# An antibody Fv against a Pontibacter DUF4265 protein

A phenylalanine on a target loop stood out at this site, with side chains from both antibody chains gathered around it. Nearby strands presented a tryptophan, an arginine and a lysine. The target was a DUF4265 domain-containing protein from Pontibacter, possibly a single domain of it. Nothing was tested at the bench: all structures and effects on binding were computed.

Target sequence: MKKIIFKFWNDILDEDYVERVWAEPIDEEKGHYKIDNIPYFVTSYSDGDVVRVENEFEELVVKELIKPSGNTTINIIFFECANKQGVLDKLTSFGCEYEGMENFITGYYSVNVPEAVDYKPIYKLLNELELAEQLSFREA

Starting Fv: VH: QVQLVQSGAEVRKPGASVKVSCKASGDTSSGYIYSWVRQAPGQGLEWMGSIFPTFGAAAYAQKFQGRVTITADESTSTAYMELSSLRSEDTAIYYCARDDGLGFPFESWGKGTLVTVSS VL: DIQMTQSPSTLSASIGDRVTITCRASEGIRKYLAWYQQKPGKAPKLLIYKASSLQSGAPSRFSGSGSGTDFTLTISSLQPDDFATYYCQQDLRLPYTFGGGTKLEIK

In silico complex, binder last:
Amino acid sequence: MKKIIFKFWNDILDEDYVERVWAEPIDEEKGHYKIDNIPYFVTSYSDGDVVRVENEFEELVVKELIKPSGNTTINIIFFECANKQGVLDKLTSFGCEYEGMENFITGYYSVNVPEAVDYKPIYKLLNELELAEQLSFREA
Amino acid sequence: QVQLVQSGAEVRKPGASVKVSCKASGDTSSGYIYSWVRQAPGQGLEWMGSIFPTFGAAAYAQKFQGRVTITADESTSTAYMELSSLRSEDTAIYYCARDDGLGFPFESWGKGTLVTVSS
Amino acid sequence: DIQMTQSPSTLSASIGDRVTITCRASEGIRKYLAWYQQKPGKAPKLLIYKASSLQSGAPSRFSGSGSGTDFTLTISSLQPDDFATYYCQQDLRLPYTFGGGTKLEIK
């Protein structure tokens, strides 16, 4: 298990950011690693994706997507009025996994929607809650 | 490589406050969490709280809520821990530690700061 | 909060012995478990991360295993430098929590 690094403009923070995730080596000669985390901020990458890295100053920096996992990453910000745990429990019942930013960003969650899970009822649920001003969400 | 350099030993009376510093040198890029972990004589490790300087947000163990304040100064790459209303049981070594974000271990530790509270 | 139960609290062993220390989480933490070694008067030092990955510079006689709730640290052939206290820690979510420690002593 190795750390791999995304360097990107973080549009949630309005700054350049470095995000670190765990990854399994798939083919070290080609620099291929499989992501083993739900990313918090970087967009266009998901848990289970195979990526190519390059060694930059002894850091493994992600350069391109090699093989998509088929998973979808959703970022959610729950507002104070939301039944946060009720929504998270429902996402788990659909087959999703999630990770939260804890007290560092209250109400911020990153959700993995596995390829095999039907995305439509999840989108419908989140869109209804967004229209009801209980949360904001994006597909990463 | 990062080095975490802590301020020197402190002696305090019960009821006083103490502020310990932790300066990071080397890799000071974004995305790191700084934590304070204490160890009383002959005891185990106890997490007190953490700060994620990028968000300016700190989190505290419930035991220390209301007595501990953790801050950071990004311009000097320094984290601070202030513990108030000191008691004799607060006598301990106070370590700062750094990780790469939630889900990562404490890869770097300061050498510790001994705080002695004499009753 | 995720409680970390570490056993034994004290372990006596001889040089050359195979040593196993266990750690149990009160709820599933997947592989988000670290092991630290601490010698008297020194800060803890990371040995194992992500349950089973050996930290750079740590001796190859150290290994970690487990996933979910049950984890082990193994020293395949105990050396004099290994007499220390060992802590497990979950790093999945706050509050970060440590096991109570295992003091490894010379028999």
């Amino acid at each position: 298990m190795k750390k791999i690094i995304f360097k990107f403009w973080n549009d949630i923070l309005d700054e350049d950011y470095v995000e670190r995730v765990w990854a399994e080596p798939i083919d070290e000669e080609k620099g291929h690693y499989k992501i083993d985390n739900i990313p918090y901020f970087v967009t266009s990458y998901s848990d289970g994706d195979v990526v190519r890295v390059e060694n930059e100053f002894e850091e493994l920096v992600v350069k391109e997507l090699i093989k998509p996992s088929g998973n979808t990453t959703i970022n959610i910000i729950f507002f104070e009025c939301a039944n946060k745990q009720g929504v998270l429990d429902k996402l788990t019942s659909f087959g999703c996994e999630y990770e939260g930013m804890e007290n560092f960003i209250t109400g911020y969650y990153s959700v993995n929607v596995p390829e095999a899970v039907d995305y439509k009822p999840i989108y419908k649920l989140l869109n209804e809650l967004e229209l009801a001003e209980q949360l904001s969400f994006r597909e990463a | 490589q990062v080095q975490l350099v802590q301020s020197g030993a402190e002696v305090r009376k019960p009821g006083a406050s103490v502020k310990v510093s932790c300066k990071a040198s080397g890799d000071t890029s974004s995305g790191y969490i700084y934590s304070w972990v204490r160890q009383a004589p002959g005891q185990g490790l106890e997490w007190m709280g953490s700060i994620f300087p990028t968000f300016g947000a700190a989190a505290y163990a419930q035991k220390f809520q209301g007595r501990v304040t953790i801050t950071a100064d990004e311009s000097t790459s320094t984290a601070y821990m202030e513990l108030s209303s000191l008691r004799s049981e607060d006598t301990a070594i106070y370590y700062c530690a750094r990780d790469d974000g939630l889900g990562f271990p404490f890869e770097s530790w300061g050498k510790g700061t001994l705080v002695t509270v004499s009753s | 909060d995720i409680q970390m139960t570490q056993s034994p609290s004290t372990l006596s062993a001889s040089i050359g012995d195979r040593v196993t220390i266990t750690c149990r989480a009160s709820e599933g933490i997947r592989k988000y478990l670290a092991w630290y070694q601490q010698k008297p008067g020194k800060a803890p030092k990371l040995l194992i991360y992500k349950a089973s990955s050996l930290q750079s510079g740590a001796p190859s006689r150290f290994s970690g295993s487990g996933s979910g709730t049950d984890f082990t640290l193994t020293i395949s052939s105990l050396q004099p430098d290994d007499f220390a206290t060992y802590y497990c820690q979950q790093d999945l979510r706050l509050p970060y929590t440590f096991g109570g420690g295992t003091k490894l002593e010379i028999k």

Numbering runs sequentially along each chain. Binder residues are marked heavy or light, and each round was compared with the parent, the best design up to then.

## The target loop and its surroundings

Round 1 paired heavy I33T (CDR-H1) with light K50Y (CDR-L2) and came out far behind in the prediction. Heavy I33 had rested against target F104, while light K50 lay on target M1 and W22 and formed a salt bridge with D36. The variant could not be placed reliably, perhaps because it gave up both hydrophobic surface and a charge pair.

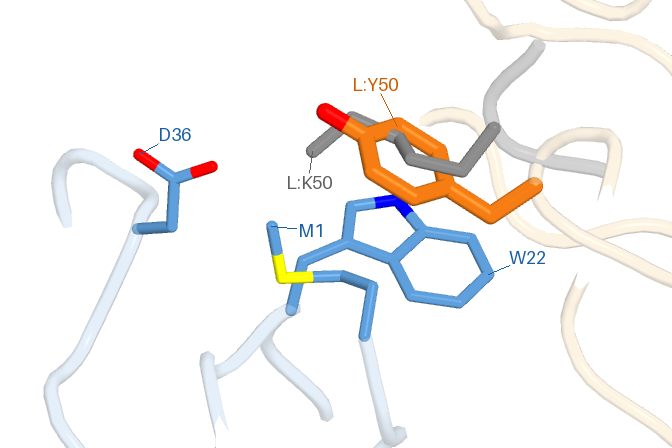
Light K50Y beside target M1, W22 and D36, with the old side chain gray, the new one orange and target residues blue. Dashes in these pictures mark polar contacts in a single prediction; the text counts only contacts that most of the models share.

In round 2, heavy S50L and F52G, both in CDR-H2, had a large negative predicted effect. Heavy S50 had only grazed target F104, whereas heavy F52 covered M101 and F104. No dependable complex emerged; glycine may have left that greasy patch bare.

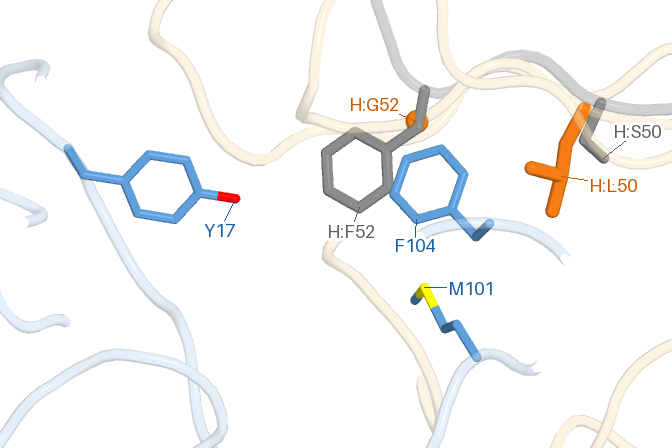
Heavy F52G and S50L with target Y17, M101 and F104.

Heavy D27R (CDR-H1) and I51Y (CDR-H2) put round 3 far behind in the prediction. Arginine might have relieved the repulsion between heavy D27 and target E59, and heavy I51 had scarcely reached target F104. The placement became uncertain, which those contacts did not explain.

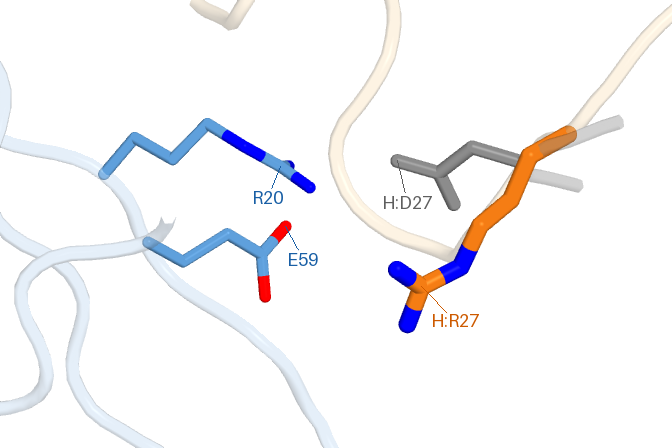
Heavy D27R near target R20 and E59.

Round 4, heavy I33W with F52L, came out behind in the prediction. The tryptophan reached target M101 as well as F104, but the leucine only skimmed L13, Y17 and F104. Heavy F55 lost target F41 and heavy T54 shifted from Y17 to E15, suggesting a less favorable seating of CDR-H2.

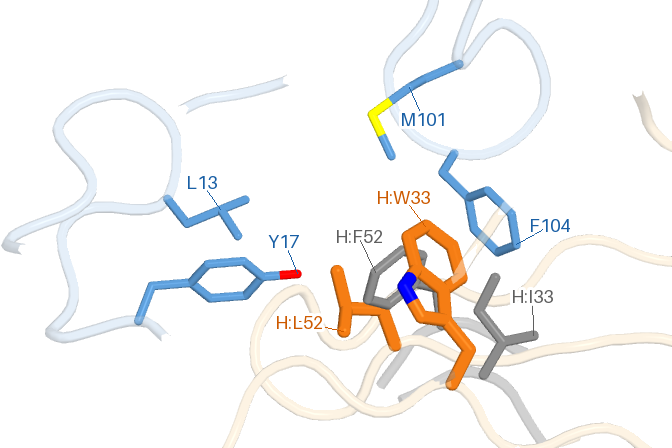
Heavy F52L and I33W with target L13, Y17, M101 and F104.

For heavy F52R and F55L in round 5, the predicted effect was strongly negative. The arginine hydrogen-bonded to target Y17 and kept F104 but left M101. Heavy F55 had spanned target L13, F41, M101 and I105, whereas leucine reached just L13 and F104. New polar contacts from the light chain apparently could not offset the thinner hydrophobic cover.

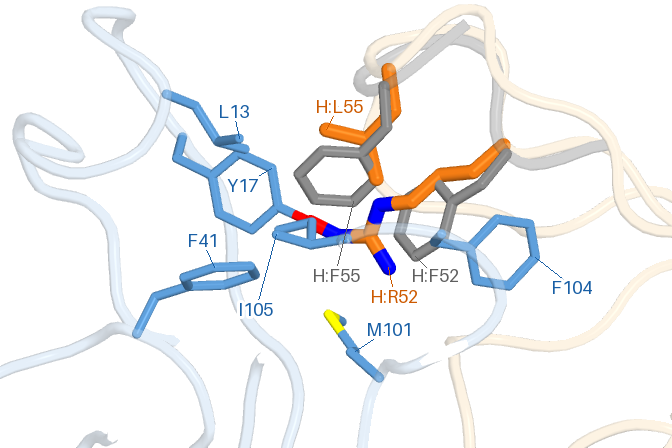
Heavy F55L and F52R with target L13, Y17, F41, M101, F104 and I105.

## CDR-H3 and its neighbors

Round 6 combined heavy L102I (CDR-H3) with light L94S (CDR-L3) and fell far behind in the prediction. Both leucines had touched target E102 and F104, the heavy one also M101. The binding geometry became unclear; earlier branching in one side chain or lost bulk in the other could have spoiled the fit.

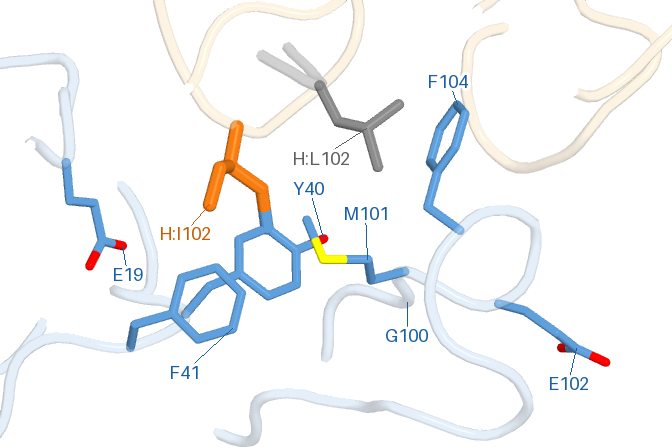
Heavy L102I with target Y40, M101, E102 and F104.

Heavy F104W and light L94I, in round 7, had a large negative predicted effect. Heavy F104 had nestled among target K3, R20, V21 and W22. No trustworthy arrangement was found. Tryptophan may have been too bulky there, though light 94 had also lost its leucine again.

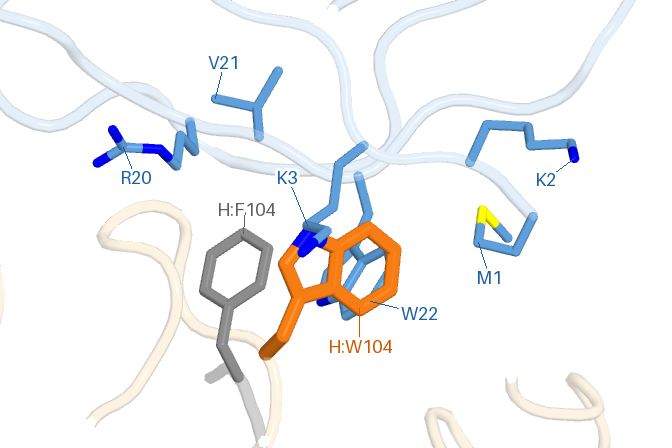
Heavy F104W, overlaid on the parent's pose, with target K3, R20, V21 and W22.

Round 8 brought heavy G103Q and F104K and finished far behind in the prediction. The backbone of heavy G103 had hydrogen-bonded to target W22. The variant had no settled position, plausibly because lysine at heavy 104 put positive charge beside target K3 and R20.

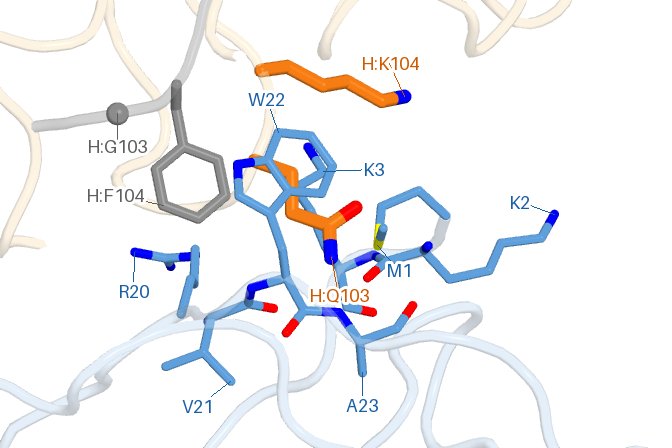
Heavy F104K and G103Q, overlaid on the parent's pose, with target K3, R20, V21 and W22.

With heavy G31N (CDR-H1) and F104D in round 9, the predicted effect was again strongly negative, and the complex was poorly defined. Heavy G31 had sat just within reach of target Y17, V18 and R20. Aspartate matched the nearby positive charges but probably could not replace the ring's nonpolar contact with target V21 and W22.

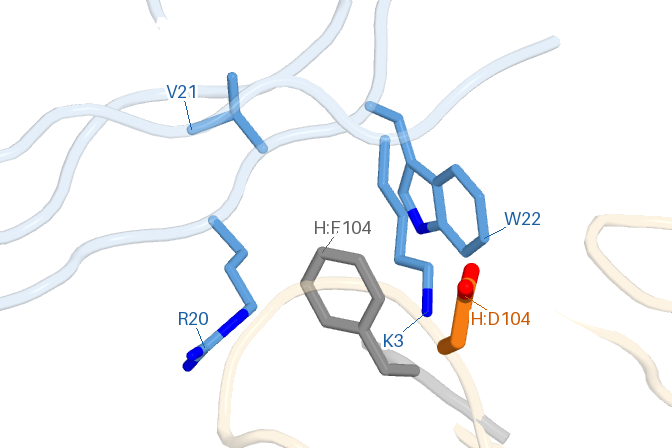
Heavy F104D, overlaid on the parent's pose, with target K3, R20, V21 and W22.

## The strand face

Round 10, heavy Y32A (CDR-H1) with light S53K (CDR-L2), landed far behind in the prediction. Heavy Y32 had both leaned on and hydrogen-bonded to target R20, which alanine cannot reproduce, while light S53 merely brushed target M1. Losing the tyrosine may explain why the variant could not be positioned with confidence.

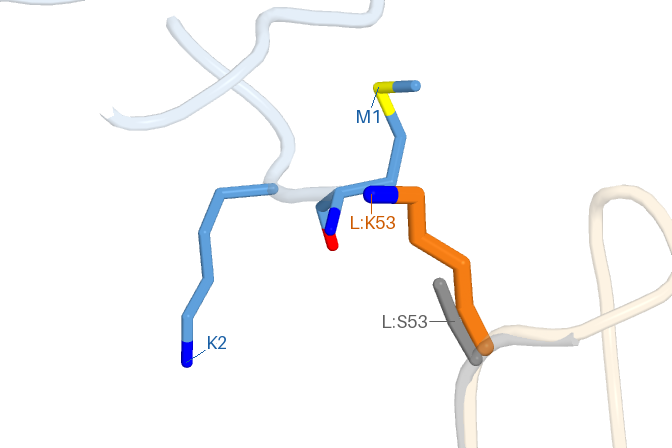
Light S53K, overlaid on the parent's pose, beside target M1 and K2.

In round 11, heavy S29D (CDR-H1) and D99N (CDR-H3) came out ahead in the prediction and were carried forward. Heavy 29 traded a hydrogen bond to target R20 for contact with V18, and its new charge sat near the like-charged E59. Heavy 99 had no persistent target contact before or after. The contacts did not account for the gain.

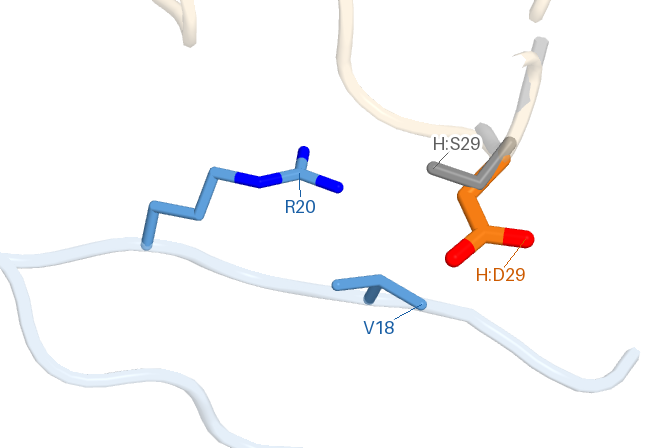
Heavy S29D with target V18 and R20.

The predicted effect of round 12, heavy T54S (CDR-H2) with F104M, was positive, and this variant became the parent. Serine loosened the contact with target Y17. Methionine kept the ring's partners, target K3, R20, V21 and W22, perhaps because it is nonpolar yet flexible. Heavy A59 also gained target F104, and heavy L102 gained Y40. Neither mutation was tested alone.

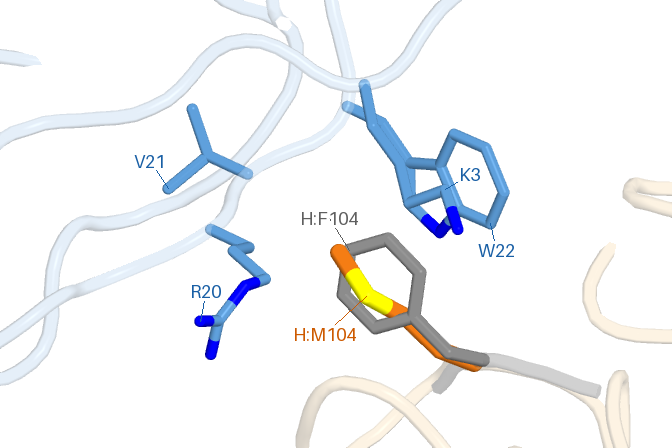
Heavy F104M among target K3, R20, V21 and W22.

## CDR-H2 and the acidic rim

Heavy F52Y and light Y32R (CDR-L1) left round 13 far behind in the prediction. The tyrosine kept target M101 and F104 and added a hydrogen bond to Y17. Light 32 went from glancing contact with target W22 and N37 to a salt bridge with E99. However, heavy G103 lost its backbone bond to target W22 and light L94 slipped off E102, which may have outweighed the additions.

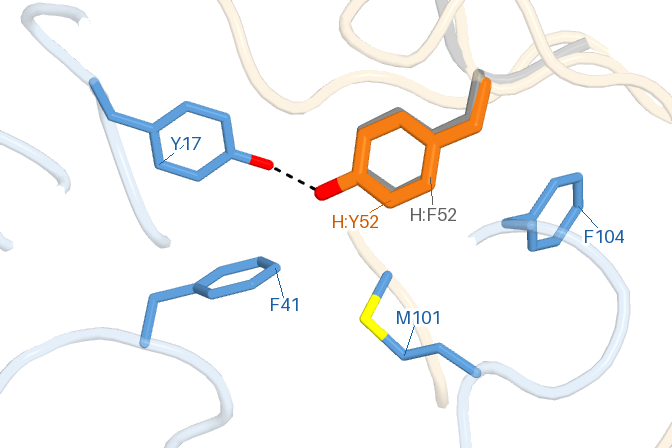
Heavy F52Y with target Y17, F41, M101 and F104.

Round 14 joined heavy F52L to G103K, came out ahead in the prediction, and supplied the next parent. The leucine held target F104 but released M101, while heavy S54 and F55 settled against Y17. The lysine preserved the backbone bond to target W22 and added a salt bridge with E99. Since F52L also appeared in round 4, the lysine was a plausible source of the gain, though it was never isolated.

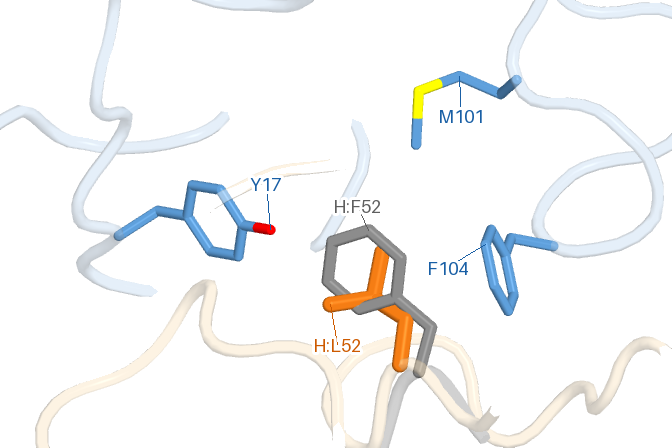
Heavy F52L with target Y17, M101 and F104.

For round 15, heavy A57F (CDR-H2) and E107D (CDR-H3), the predicted effect was negative. Heavy 57 still touched target F104, and heavy 107 still paired with K3. But heavy S54 and F55 left target Y17, and light L94 lost a backbone bond to E102, suggesting that the larger ring or shorter acid displaced the loops.

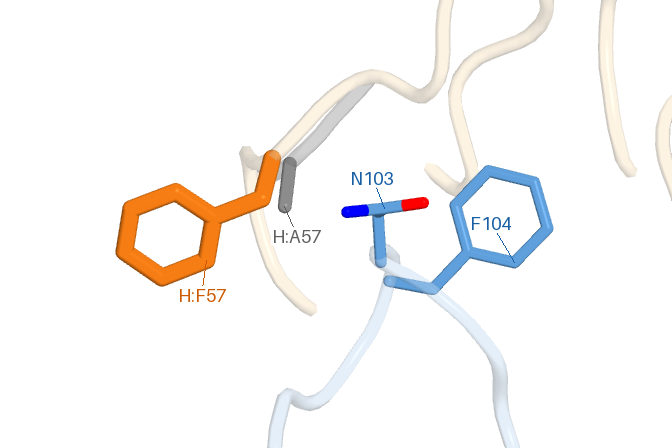
Heavy A57F beside target N103 and F104.

Round 16, heavy G31A with S50D, came out behind in the prediction. Alanine made firmer contact with target V18, and heavy D29 gained a salt bridge with R20, but heavy S30 lost its hydrogen bonds to both. Heavy 50 stayed against target F104, now with a charge probably ill-suited to an aromatic face.

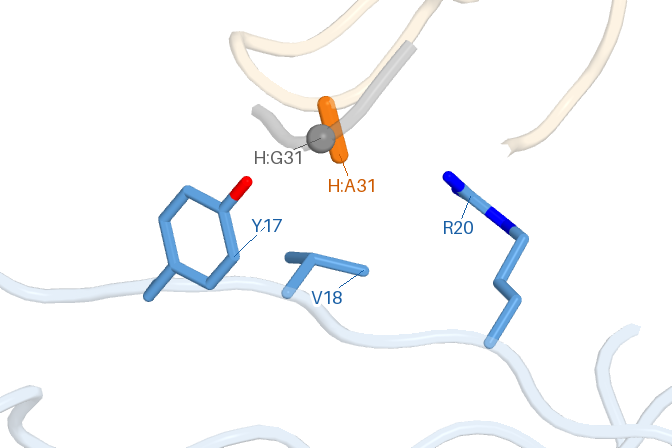
Heavy G31A with target Y17, V18 and R20.

## The whole interface

The best design was that of round 14, carrying heavy S29D, F52L, T54S, D99N, G103K and F104M with an unchanged light chain. It came out far ahead of the start in the prediction, with a confidently modelled interface.

Final Fv: VH: QVQLVQSGAEVRKPGASVKVSCKASGDTDSGYIYSWVRQAPGQGLEWMGSILPSFGAAAYAQKFQGRVTITADESTSTAYMELSSLRSEDTAIYYCARNDGLKMPFESWGKGTLVTVSS VL: DIQMTQSPSTLSASIGDRVTITCRASEGIRKYLAWYQQKPGKAPKLLIYKASSLQSGAPSRFSGSGSGTDFTLTISSLQPDDFATYYCQQDLRLPYTFGGGTKLEIK

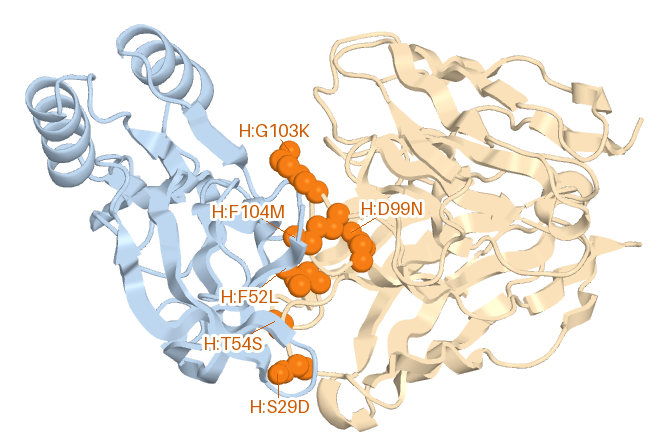
The final complex, with the target pale blue, the binder pale orange and mutated side chains as orange spheres.

Mutations always came in pairs, so preferences at single positions remain inferences. The predictions favored nonpolar cover around target F104 from heavy I33, L52 and L102 and light L94, with small residues at heavy 50 and 57. Aromatic heavy F55 suited the patch of target L13, Y17, F41 and I105.

On the strands, they favored methionine at heavy 104 against target V21 and W22, with heavy S30 and Y32 hydrogen-bonding to R20. Charge worked where it had a partner and left the fit intact: heavy D100 and E107 at target K3, and heavy K103 and light R30 at target E99.

They argued against charge or tryptophan at heavy 104, glycine or polar residues at heavy 52, and enlarging heavy G31. New salt bridges did not rescue variants that lost the backbone hydrogen bonds at target V18 or W22.